# Substitutions in a minibinder against a Psychrobacter pilin

A phenylalanine in a loop near the target's C terminus marked the binding site, lying between a proline and a tryptophan and close to the N-terminal helix. The target was a pilin from an unclassified Psychrobacter, possibly just one domain of it, and the binder was an 87-residue minibinder.

Target sequence: MYTGRTQTARVISELSQLRTTVEECLASGRTVIGLGLNECDPRATASNLIVGGSQVGVALPNNMGVAQITNPLVMTTSIAATVSTQVNPKLAGKKIHWLRGSGGSWSCSSNIEVIYLPIFCKYDASL

Starting design: MSLEKFTKKLKEEAKENGVDLSKFEEDDYEYAYNFAATFSDDEKEMKDAIKKLVKLMKKAEKKGRDEFMDELFKNGKDLFSEFYEKL

In silico complex, binder last:
């Protein structure tokens, strides 16, 4: 139970750090994800808890992934991840989403079993 | 603030306030860090979070490690709600 809760909290936290970058990009009008001038570089850090390829075309270390961000950015942008199959079997393949509301608020949802999912992150079986 | 720096500061503050650190494990510090980091990336706010966490650790010392983890699981957002308003 504790390892599953700790790993869940880490994925939630890693994704949550990208909210600031998304807000900065939206405020500046940089909506296309990329490394170019006038593009949004999410500066996503690779994580060994999740899968997902780079959205800016960089190579990732083996067995590591990055969050997947709605591209181009919109007012209802999501930051999403799927838990790696090389992690706790209780979490493998489960998803965590941070979703921006059109007014700038963010909400967390996940299909991770509720015994591992902090109360502030809403359970959603359809993910 | 990094997990390593956060953990060091949390342990130091807890010792200064009389917390028996032998009652906690490394996963407890990581769990606490991830809650604080979910709601803030500002170093001043993270230091304030450490002060709140030390109070929770003192409470949990009497009731056991499970109380610390359960409090964060259930009420972590409420403990750091003031930071949330900045996001």
């Amino acid at each position: 139970m504790y390892t599953g809760r700790t790993q869940t909290a880490r994925v939630i936290s890693e994704l949550s750090q990208l909210r600031t970058t998304v807000e900065e990009c939206l405020a500046s009008g940089r909506t296309v994800i990329g490394l170019g001038l006038n593009e949004c570089d999410p500066r996503a850090t690779a994580s060994n808890l999740i899968v997902g390829g780079s959205q800016v075309g960089v190579a990732l270390p083996n067995n590591m992934g990055v969050a997947q961000i709605t591209n181009p950015l919109v007012m209802t942008t999501s930051i999403a991840a799927t838990v790696s199959t090389q992690v706790n079997p209780k979490l493998a393949g489960k998803k965590i989403h941070w979703l921006r509301g059109s007014g700038g608020s963010w909400s967390c949802s996940s299909n991770i079993e509720v015994i591992y999912l902090p109360i502030f992150c809403k359970y959603d079986a359809s993910l | 603030m990094s997990l390593e720096k956060f953990t060091k500061k949390l342990k130091e503050e807890a010792k200064e306030n009389g917390v028996d650190l032998s009652k906690f494990e490394e996963d407890d510090y990581e769990y606490a860090y991830n809650f604080a980091a979910t709601f803030s990336d500002d170093e001043k706010e993270m230091k304030d979070a450490i002060k709140k966490l030390v109070k929770l650790m003192k409470k949990a010392e009497k009731k056991g490690r499970d109380e610390f983890m359960d409090e964060l699981f259930k009420n972590g957002k409420d403990l750091f709600s003031e930071f949330y308003e900045k996001l």

All structures and binding effects here were computed, and would need experiments to confirm them.

In the starting model, binder helix 2 ran along the pilin's N-terminal helix and reached its Trp98 and Phe120. Binder helix 4 met target Tyr2, Arg5 and the stretch from Ile115 to Phe120. Each mutant was made by substituting binder residues in the best design so far, and was compared with that design.

## 1. p.Asn34Leu and p.Phe73Glu

Asn34, in helix 2, lay against target Ala9, Arg10 and Ser13. Phe73, in helix 4, contacted target Arg5 and Ile115 through Ile119, with a backbone-to-backbone hydrogen bond to Ile119. The mutant ranked lower and was dropped. Leu34 lost Ser13, while Glu73 kept only Pro118 and a bond to the Ile119 backbone. A carboxylate probably suited this largely nonpolar patch poorly, although either substitution could have been responsible.

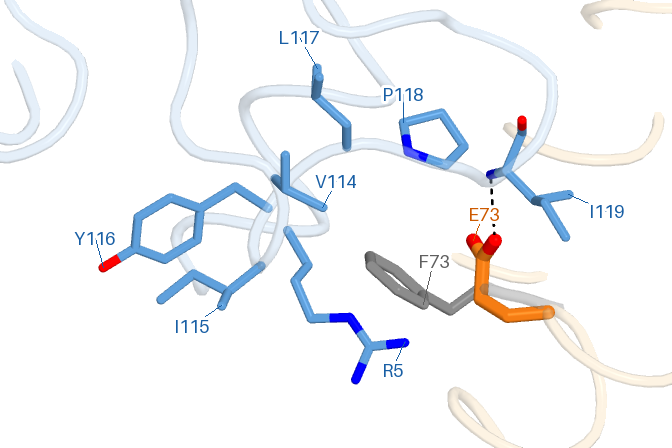
p.Phe73Glu near target Arg5 and Val114 through Ile119, with the old side chain gray, the new one orange and target residues blue. Throughout, dashed lines are the polar contacts of just the one model drawn; the discussion ignores those that don't recur across predictions.

## 2. p.Glu30Asp and p.Thr38Ile

In helix 2, Glu30 touched target Thr6 and formed a salt bridge with Arg10. Thr38 met target Trp98 and Phe120, and its backbone bonded to Arg19. Predicted affinity increased, and both substitutions were carried forward. Those contacts survived, Ile38 added target Ile12 and Ser13, and binder Asn34 gained a hydrogen bond to Ser13. Fuller hydrophobic packing was a plausible cause, though neither change was made alone.

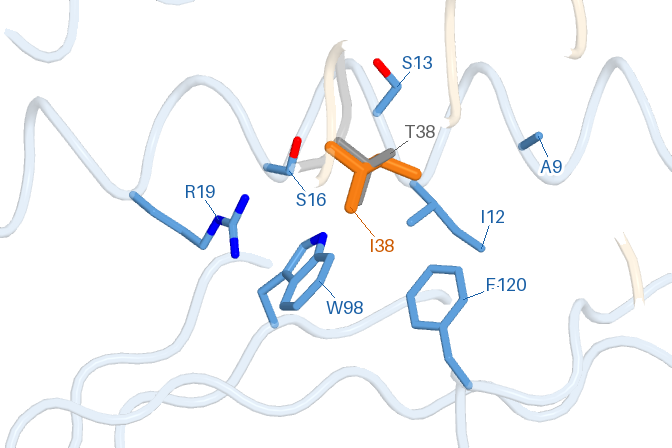
p.Thr38Ile among target Ile12, Ser13, Arg19, Trp98 and Phe120.

## 3. p.Asn34Val and p.Asp66Pro

Asn34 was now hydrogen-bonded to target Ser13, and Asp66, in a binder loop, to target Tyr2. This pair ranked far lower, and no reliable binding arrangement emerged. Valine cannot make side-chain hydrogen bonds and proline restricts the backbone, so either might have unsettled the fit.

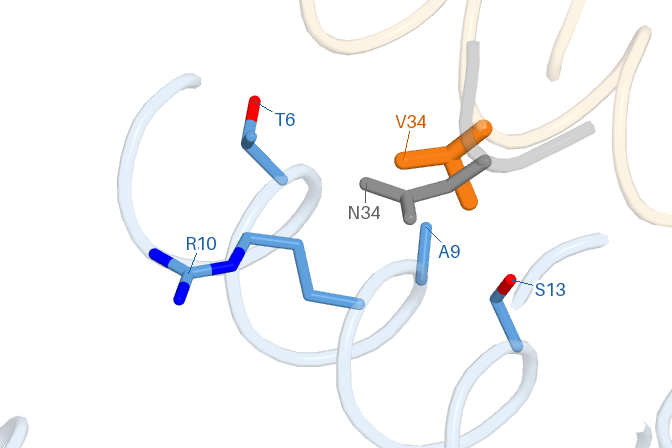
p.Asn34Val beside target Thr6, Ala9, Arg10 and Ser13.

## 4. p.Asp66Gly

This substitution removed the loop side chain that bonded to target Tyr2. It was predicted to stabilize the complex and joined the best design so far. Gly66 only grazed Tyr2, but binder Met69 gained contact with target Arg5. Glycine's backbone freedom may have let the adjoining helix 4 settle more comfortably.

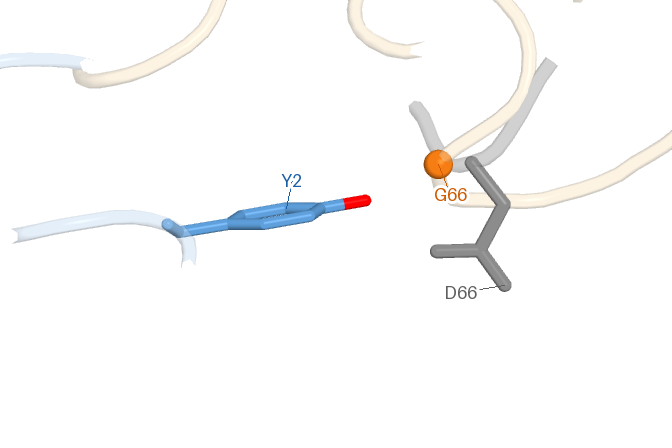
p.Asp66Gly next to target Tyr2.

## 5. p.Asn34Leu and p.Lys77Arg

Asn34 still sat against target Ala9, Arg10 and Ser13, while Lys77 in helix 4 rested on target Phe120. Predicted affinity decreased sharply. The binder could not be placed with confidence, leaving no new contacts to interpret. Loss of the amide's bond to Ser13 was one possible cause, and the bulkier arginine another.

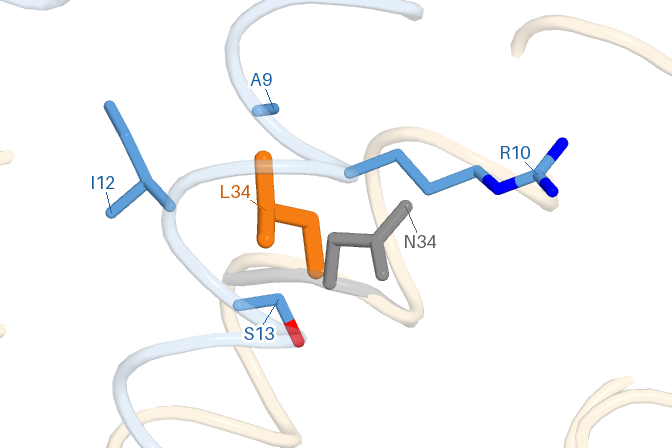
p.Asn34Leu, overlaid on the earlier design's pose, with target Ala9, Arg10, Ile12 and Ser13.

## 6. p.Phe35Tyr

Phe35, in helix 2, leaned on target Pro118 and Phe120. Adding a hydroxyl to its ring was predicted to impair binding severely. Tyr35 kept both partners and binder Leu87 reached target Trp98, but binder Phe73 lost its packing and backbone bond with target Ile119. Making room for the hydroxyl may have shifted helix 4 away from the target loop.

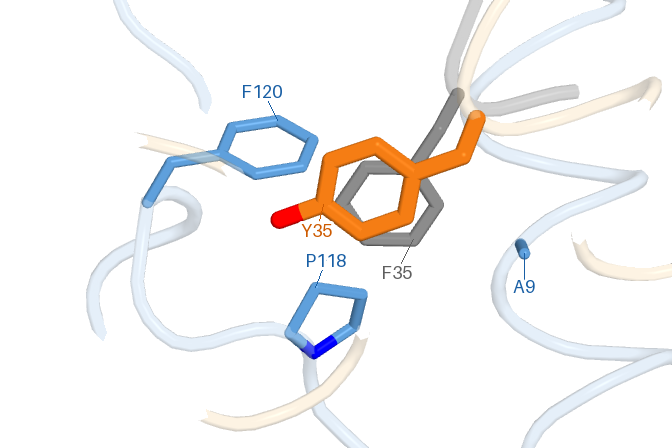
p.Phe35Tyr with target Ala9, Pro118 and Phe120.

## 7. p.Phe35Val and p.Ile38Thr

Phe35 touched target Pro118 and Phe120, and Ile38 sat among target Ile12, Ser13, Trp98 and Phe120. Predicted affinity was essentially unchanged, so neither substitution was kept. Val35 made no lasting contact, and Thr38 gave up Ile12 and Ser13. Binder Asp27 replaced Asp30 against target Thr6 and hydrogen-bonded to it, which perhaps offset the lost packing.

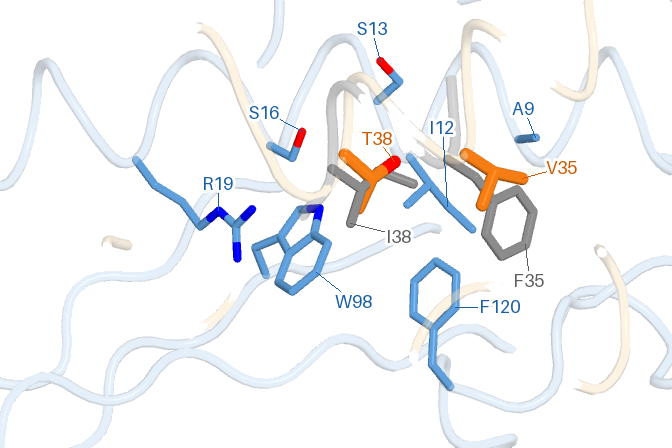
p.Ile38Thr and p.Phe35Val near target Ile12, Ser13, Trp98 and Phe120.

## 8. p.Phe35Tyr and p.Arg65Leu

Phe35 lay over target Pro118 and Phe120, whereas Arg65, in a binder loop, had no regular partner on the pilin. The mutant ranked lower. Leu65 also stayed clear of the target, Tyr35 held only Phe120, and binder Phe73 again lost its hold on target Ile119. That loss matched mutant 6, pointing to the tyrosine as the likely cause.

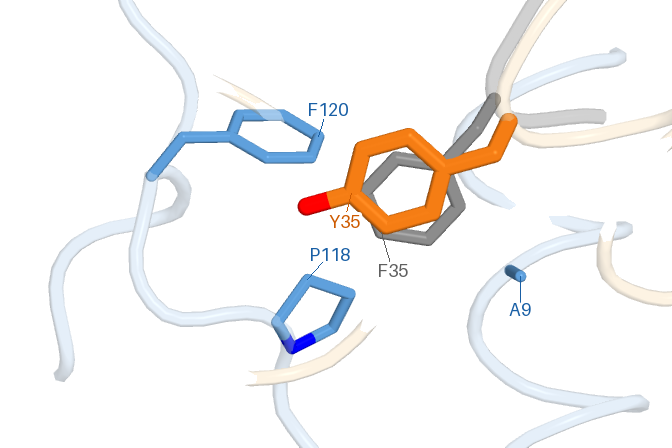
p.Phe35Tyr alongside target Ala9, Pro118 and Phe120.

## 9. p.Asp30Thr and p.Phe39Leu

By this stage Asp30 touched only target Thr6. Farther along helix 2, Phe39 met target Phe120. Together the substitutions were predicted to destabilize the complex greatly, and the binder's position became uncertain. Threonine's modest helix preference or the loss of aromatic packing could have contributed, but the two were not separated.

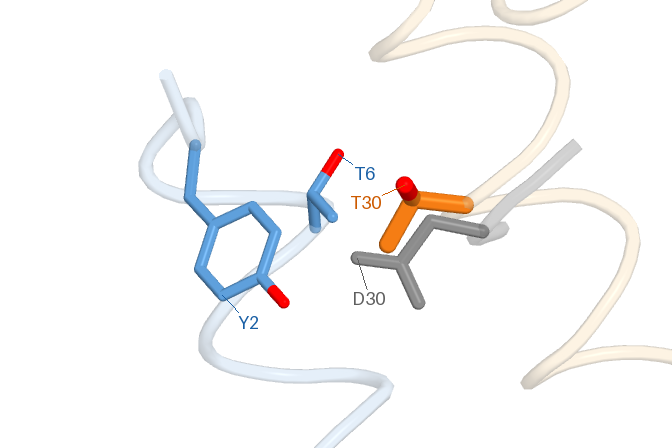
p.Asp30Thr near target Tyr2 and Thr6.

## 10. p.Asn34Leu

Here Asn34, which contacted target Ala9 and Arg10 and bonded to Ser13, was replaced on its own. The mutant ranked far lower, with no dependable model of the complex. Leucine alone was therefore enough to produce a fall like that of mutant 5. Because it is close to asparagine in shape, the missing polar amide was the likely reason.

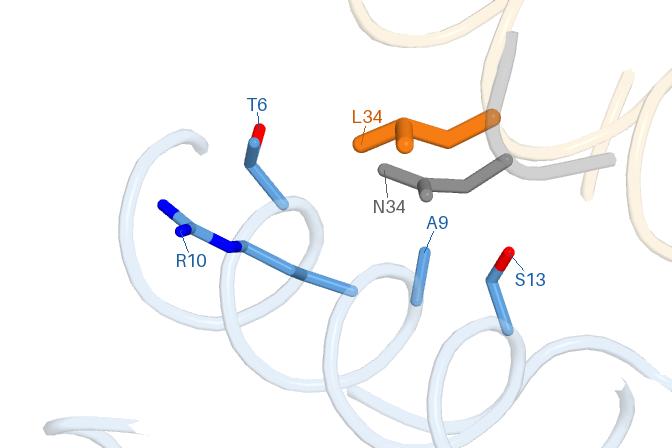
p.Asn34Leu facing target Thr6, Ala9, Arg10 and Ser13.

## 11. p.Phe73Met

Phe73 spanned target Arg5 and Ile115 through Ile119. With methionine there, predicted affinity decreased. Met73 retained Arg5, Tyr116 and the backbone bond to Ile119, but no longer packed against Ile115, Leu117, Pro118 or Ile119. A slim, flexible chain apparently could not cover the surface that a flat ring did.

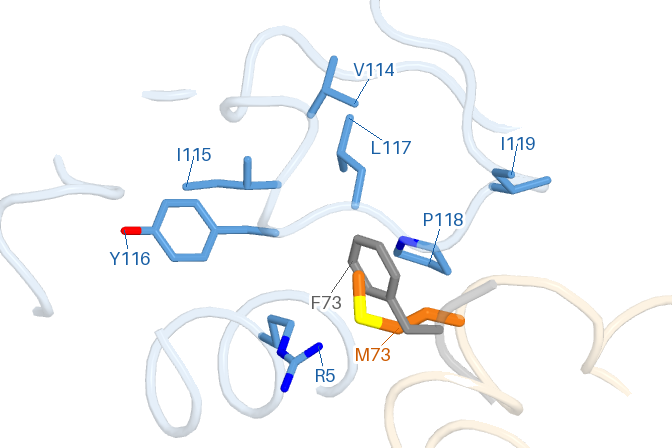
p.Phe73Met with target Arg5 and Val114 through Ile119.

## 12. p.Gly66Ile

Gly66 made only glancing contact with target Tyr2. Isoleucine in this loop position was predicted to impair binding heavily. It found no stable partner, and binder Met69 lost target Arg5, although binder Leu87 gained target Trp98. The contact won in mutant 4 was thus undone, suggesting that loop conformation mattered more here than side-chain contact.

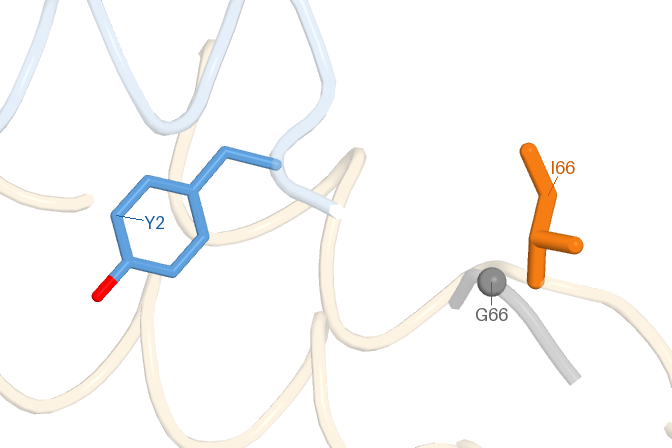
p.Gly66Ile beside target Tyr2.

## 13. p.Phe73Tyr

This substitution added a hydroxyl to the ring nestled against target Arg5 and Ile115 through Ile119. A large decrease in predicted affinity followed. Tyr73 kept the Ile119 backbone bond and added a bond to the backbone of target Val114, while binder Asp27 bonded to that of target Thr3. However, the ring lost Ile115 and Tyr116. The new hydrogen bonds seemingly did not repay the disturbed packing.

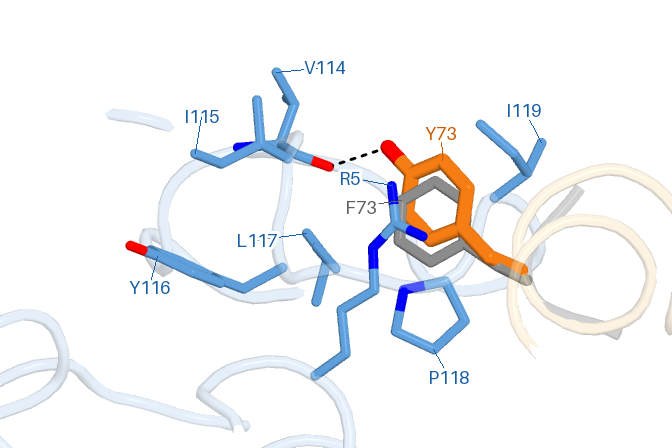
p.Phe73Tyr near target Arg5 and Val114 through Ile119.

## 14. p.Tyr31Glu

Tyr31, in helix 2, lay across target Arg5, Thr6 and Ala9. The glutamate mutant ranked far lower and gave no trustworthy docked structure. Although Arg5 offered an opposite charge nearby, a carboxylate probably could not replace the ring's broad contact with the pilin helix.

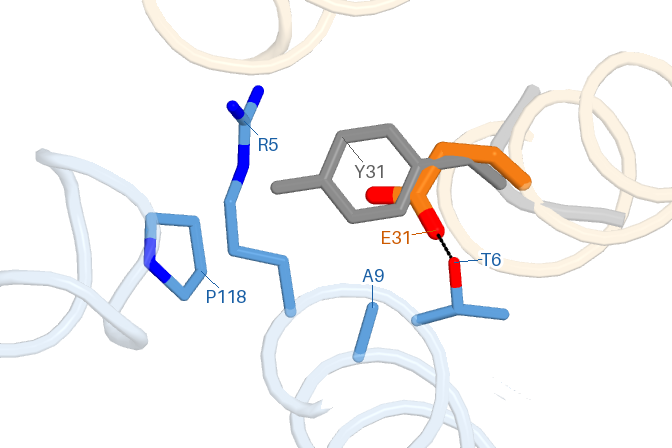
p.Tyr31Glu with target Arg5, Thr6, Ala9 and Pro118.

## 15. p.Ile38Phe

Ile38 occupied the space between target Ile12, Ser13, Trp98 and Phe120. Phenylalanine was predicted to destabilize the complex strongly. The ring traded Trp98 for target Ala9 and Pro118, and binder Tyr84 reached Phe120. Meanwhile binder Tyr31 lost target Thr6, binder Phe35 lost Pro118, and binder Phe73 lost its backbone bond to target Ile119. The larger residue appeared to gain contacts by displacing its neighbours.

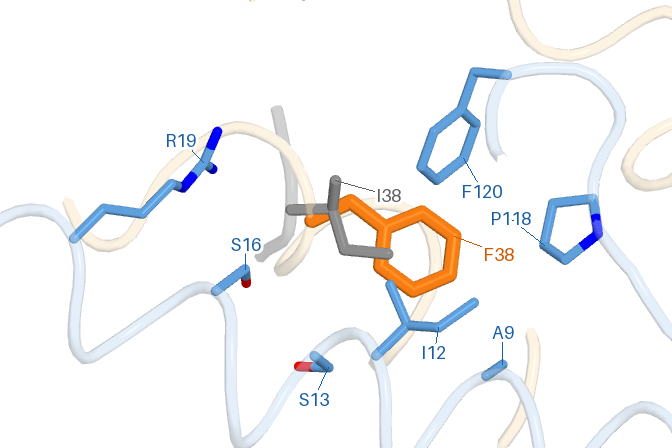
p.Ile38Phe among target Ala9, Ile12, Ser13, Pro118 and Phe120.

## 16. p.Tyr31Phe and p.Ile38Ala

Tyr31 covered target Arg5, Thr6 and Ala9, and Ile38 reached target Ile12, Ser13, Trp98 and Phe120. Predicted affinity decreased steeply, and the binding mode was unresolved. Alanine may have left a hydrophobic gap, but a cost from removing the tyrosine hydroxyl could not be excluded.

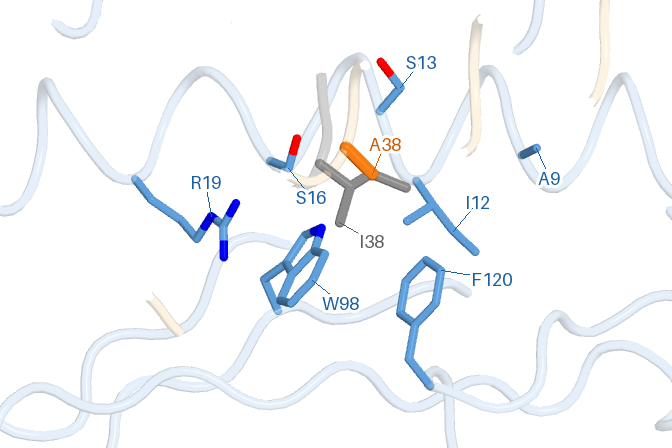
p.Ile38Ala near target Ile12, Ser13, Trp98 and Phe120.

## 17. p.Tyr31Met

Methionine replaced the ring that rested on target Arg5, Thr6 and Ala9. This mutant ranked lower. Met31 touched the same residues, yet binder Asp30, Met69 and Phe73 lost target Thr6, Arg5 and Ile115, respectively. The rigid tyrosine may have helped to seat both binder helices.

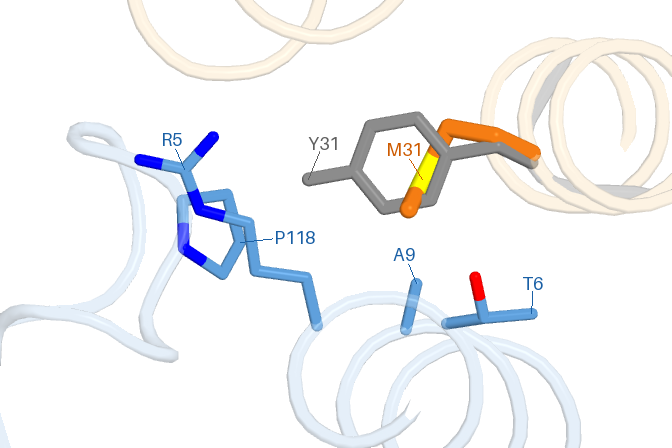
p.Tyr31Met beside target Arg5, Thr6, Ala9 and Pro118.

## 18. p.Tyr31Trp

Tyr31, still against target Arg5, Thr6 and Ala9, was exchanged for a larger aromatic residue. The change was predicted to impair binding greatly, and no convincing placement was found. Aromatic character alone was evidently insufficient, perhaps because the indole was too wide for the space.

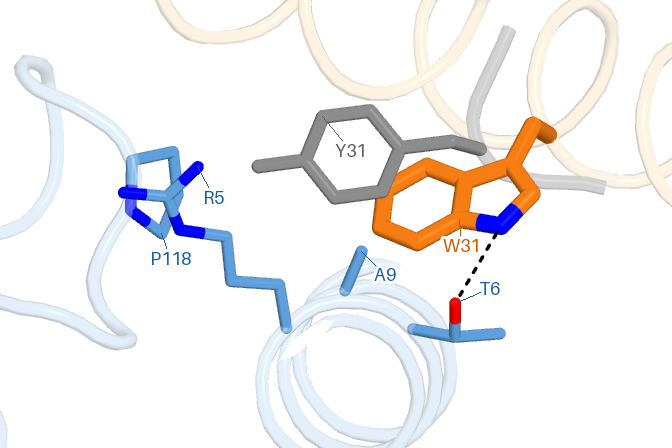
p.Tyr31Trp facing target Arg5, Thr6, Ala9 and Pro118.

## 19. p.Asp27Glu and p.Phe35Ile

Asp27, early in helix 2, only brushed target Tyr2, Thr3 and Thr6, while Phe35 contacted target Pro118 and Phe120. The mutant ranked higher, and both substitutions were kept. Glu27 settled against Tyr2, Thr3 and Thr6, hydrogen-bonding to Thr6 and the Thr3 backbone. Ile35 retained only Pro118. Glutamate's extra methylene plausibly supplied the reach that aspartate lacked, though the gain could not be assigned to either change alone.

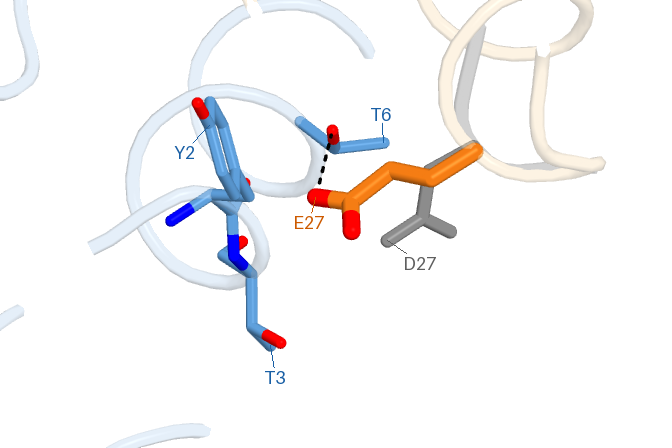
p.Asp27Glu with target Tyr2, Thr3 and Thr6.

## The resulting design

Mutant 19 was the best design overall: MSLEKFTKKLKEEAKENGVDLSKFEEEDYDYAYNIAAIFSDDEKEMKDAIKKLVKLMKKAEKKGRGEFMDELFKNGKDLFSEFYEKL

It carried p.Asp27Glu, p.Glu30Asp, p.Phe35Ile, p.Thr38Ile and p.Asp66Gly, and ranked far higher than the starting design. Its interface was modelled with confidence. Binder Asp70 retained its salt bridge with target Arg5, and binder Tyr84 hydrogen-bonded to target Arg19.

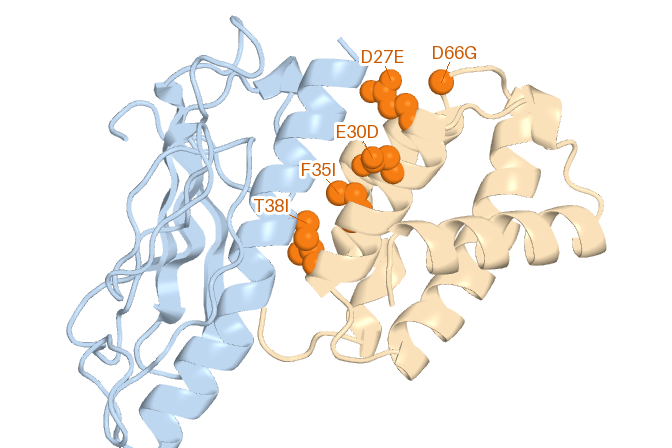
The final complex, with the target pale blue, the binder pale orange and side chains that differ from the start as orange spheres.

## What the predictions favored

Binder positions 31, 34, 38 and 73 appeared to carry the interface. Along the pilin helix, the predictions favored tyrosine at 31 over target Arg5, Thr6 and Ala9, and asparagine at 34 to bond with target Ser13. At 38 they favored a medium-sized hydrophobic residue, isoleucine, between target Ile12, Trp98 and Phe120. At 73, phenylalanine gave the broadest packing on target Ile115 through Ile119 while keeping the backbone bond to Ile119.

Around this core, glycine was preferred at binder position 66. Glutamate at 27 and isoleucine at 35 were favored as a pair, as were aspartate at 30 and isoleucine at 38. Binder Phe39 and Lys77 remained against target Phe120, though neither was varied alone.

The predictions argued against leucine at 34, tyrosine at 35 or 73, larger rings at 31 or 38, methionine in place of the rings at 31 or 73, glutamate at 31 and isoleucine at 66. They generally favored a side chain that preserved its neighbours' fit over one that gained contacts at their expense.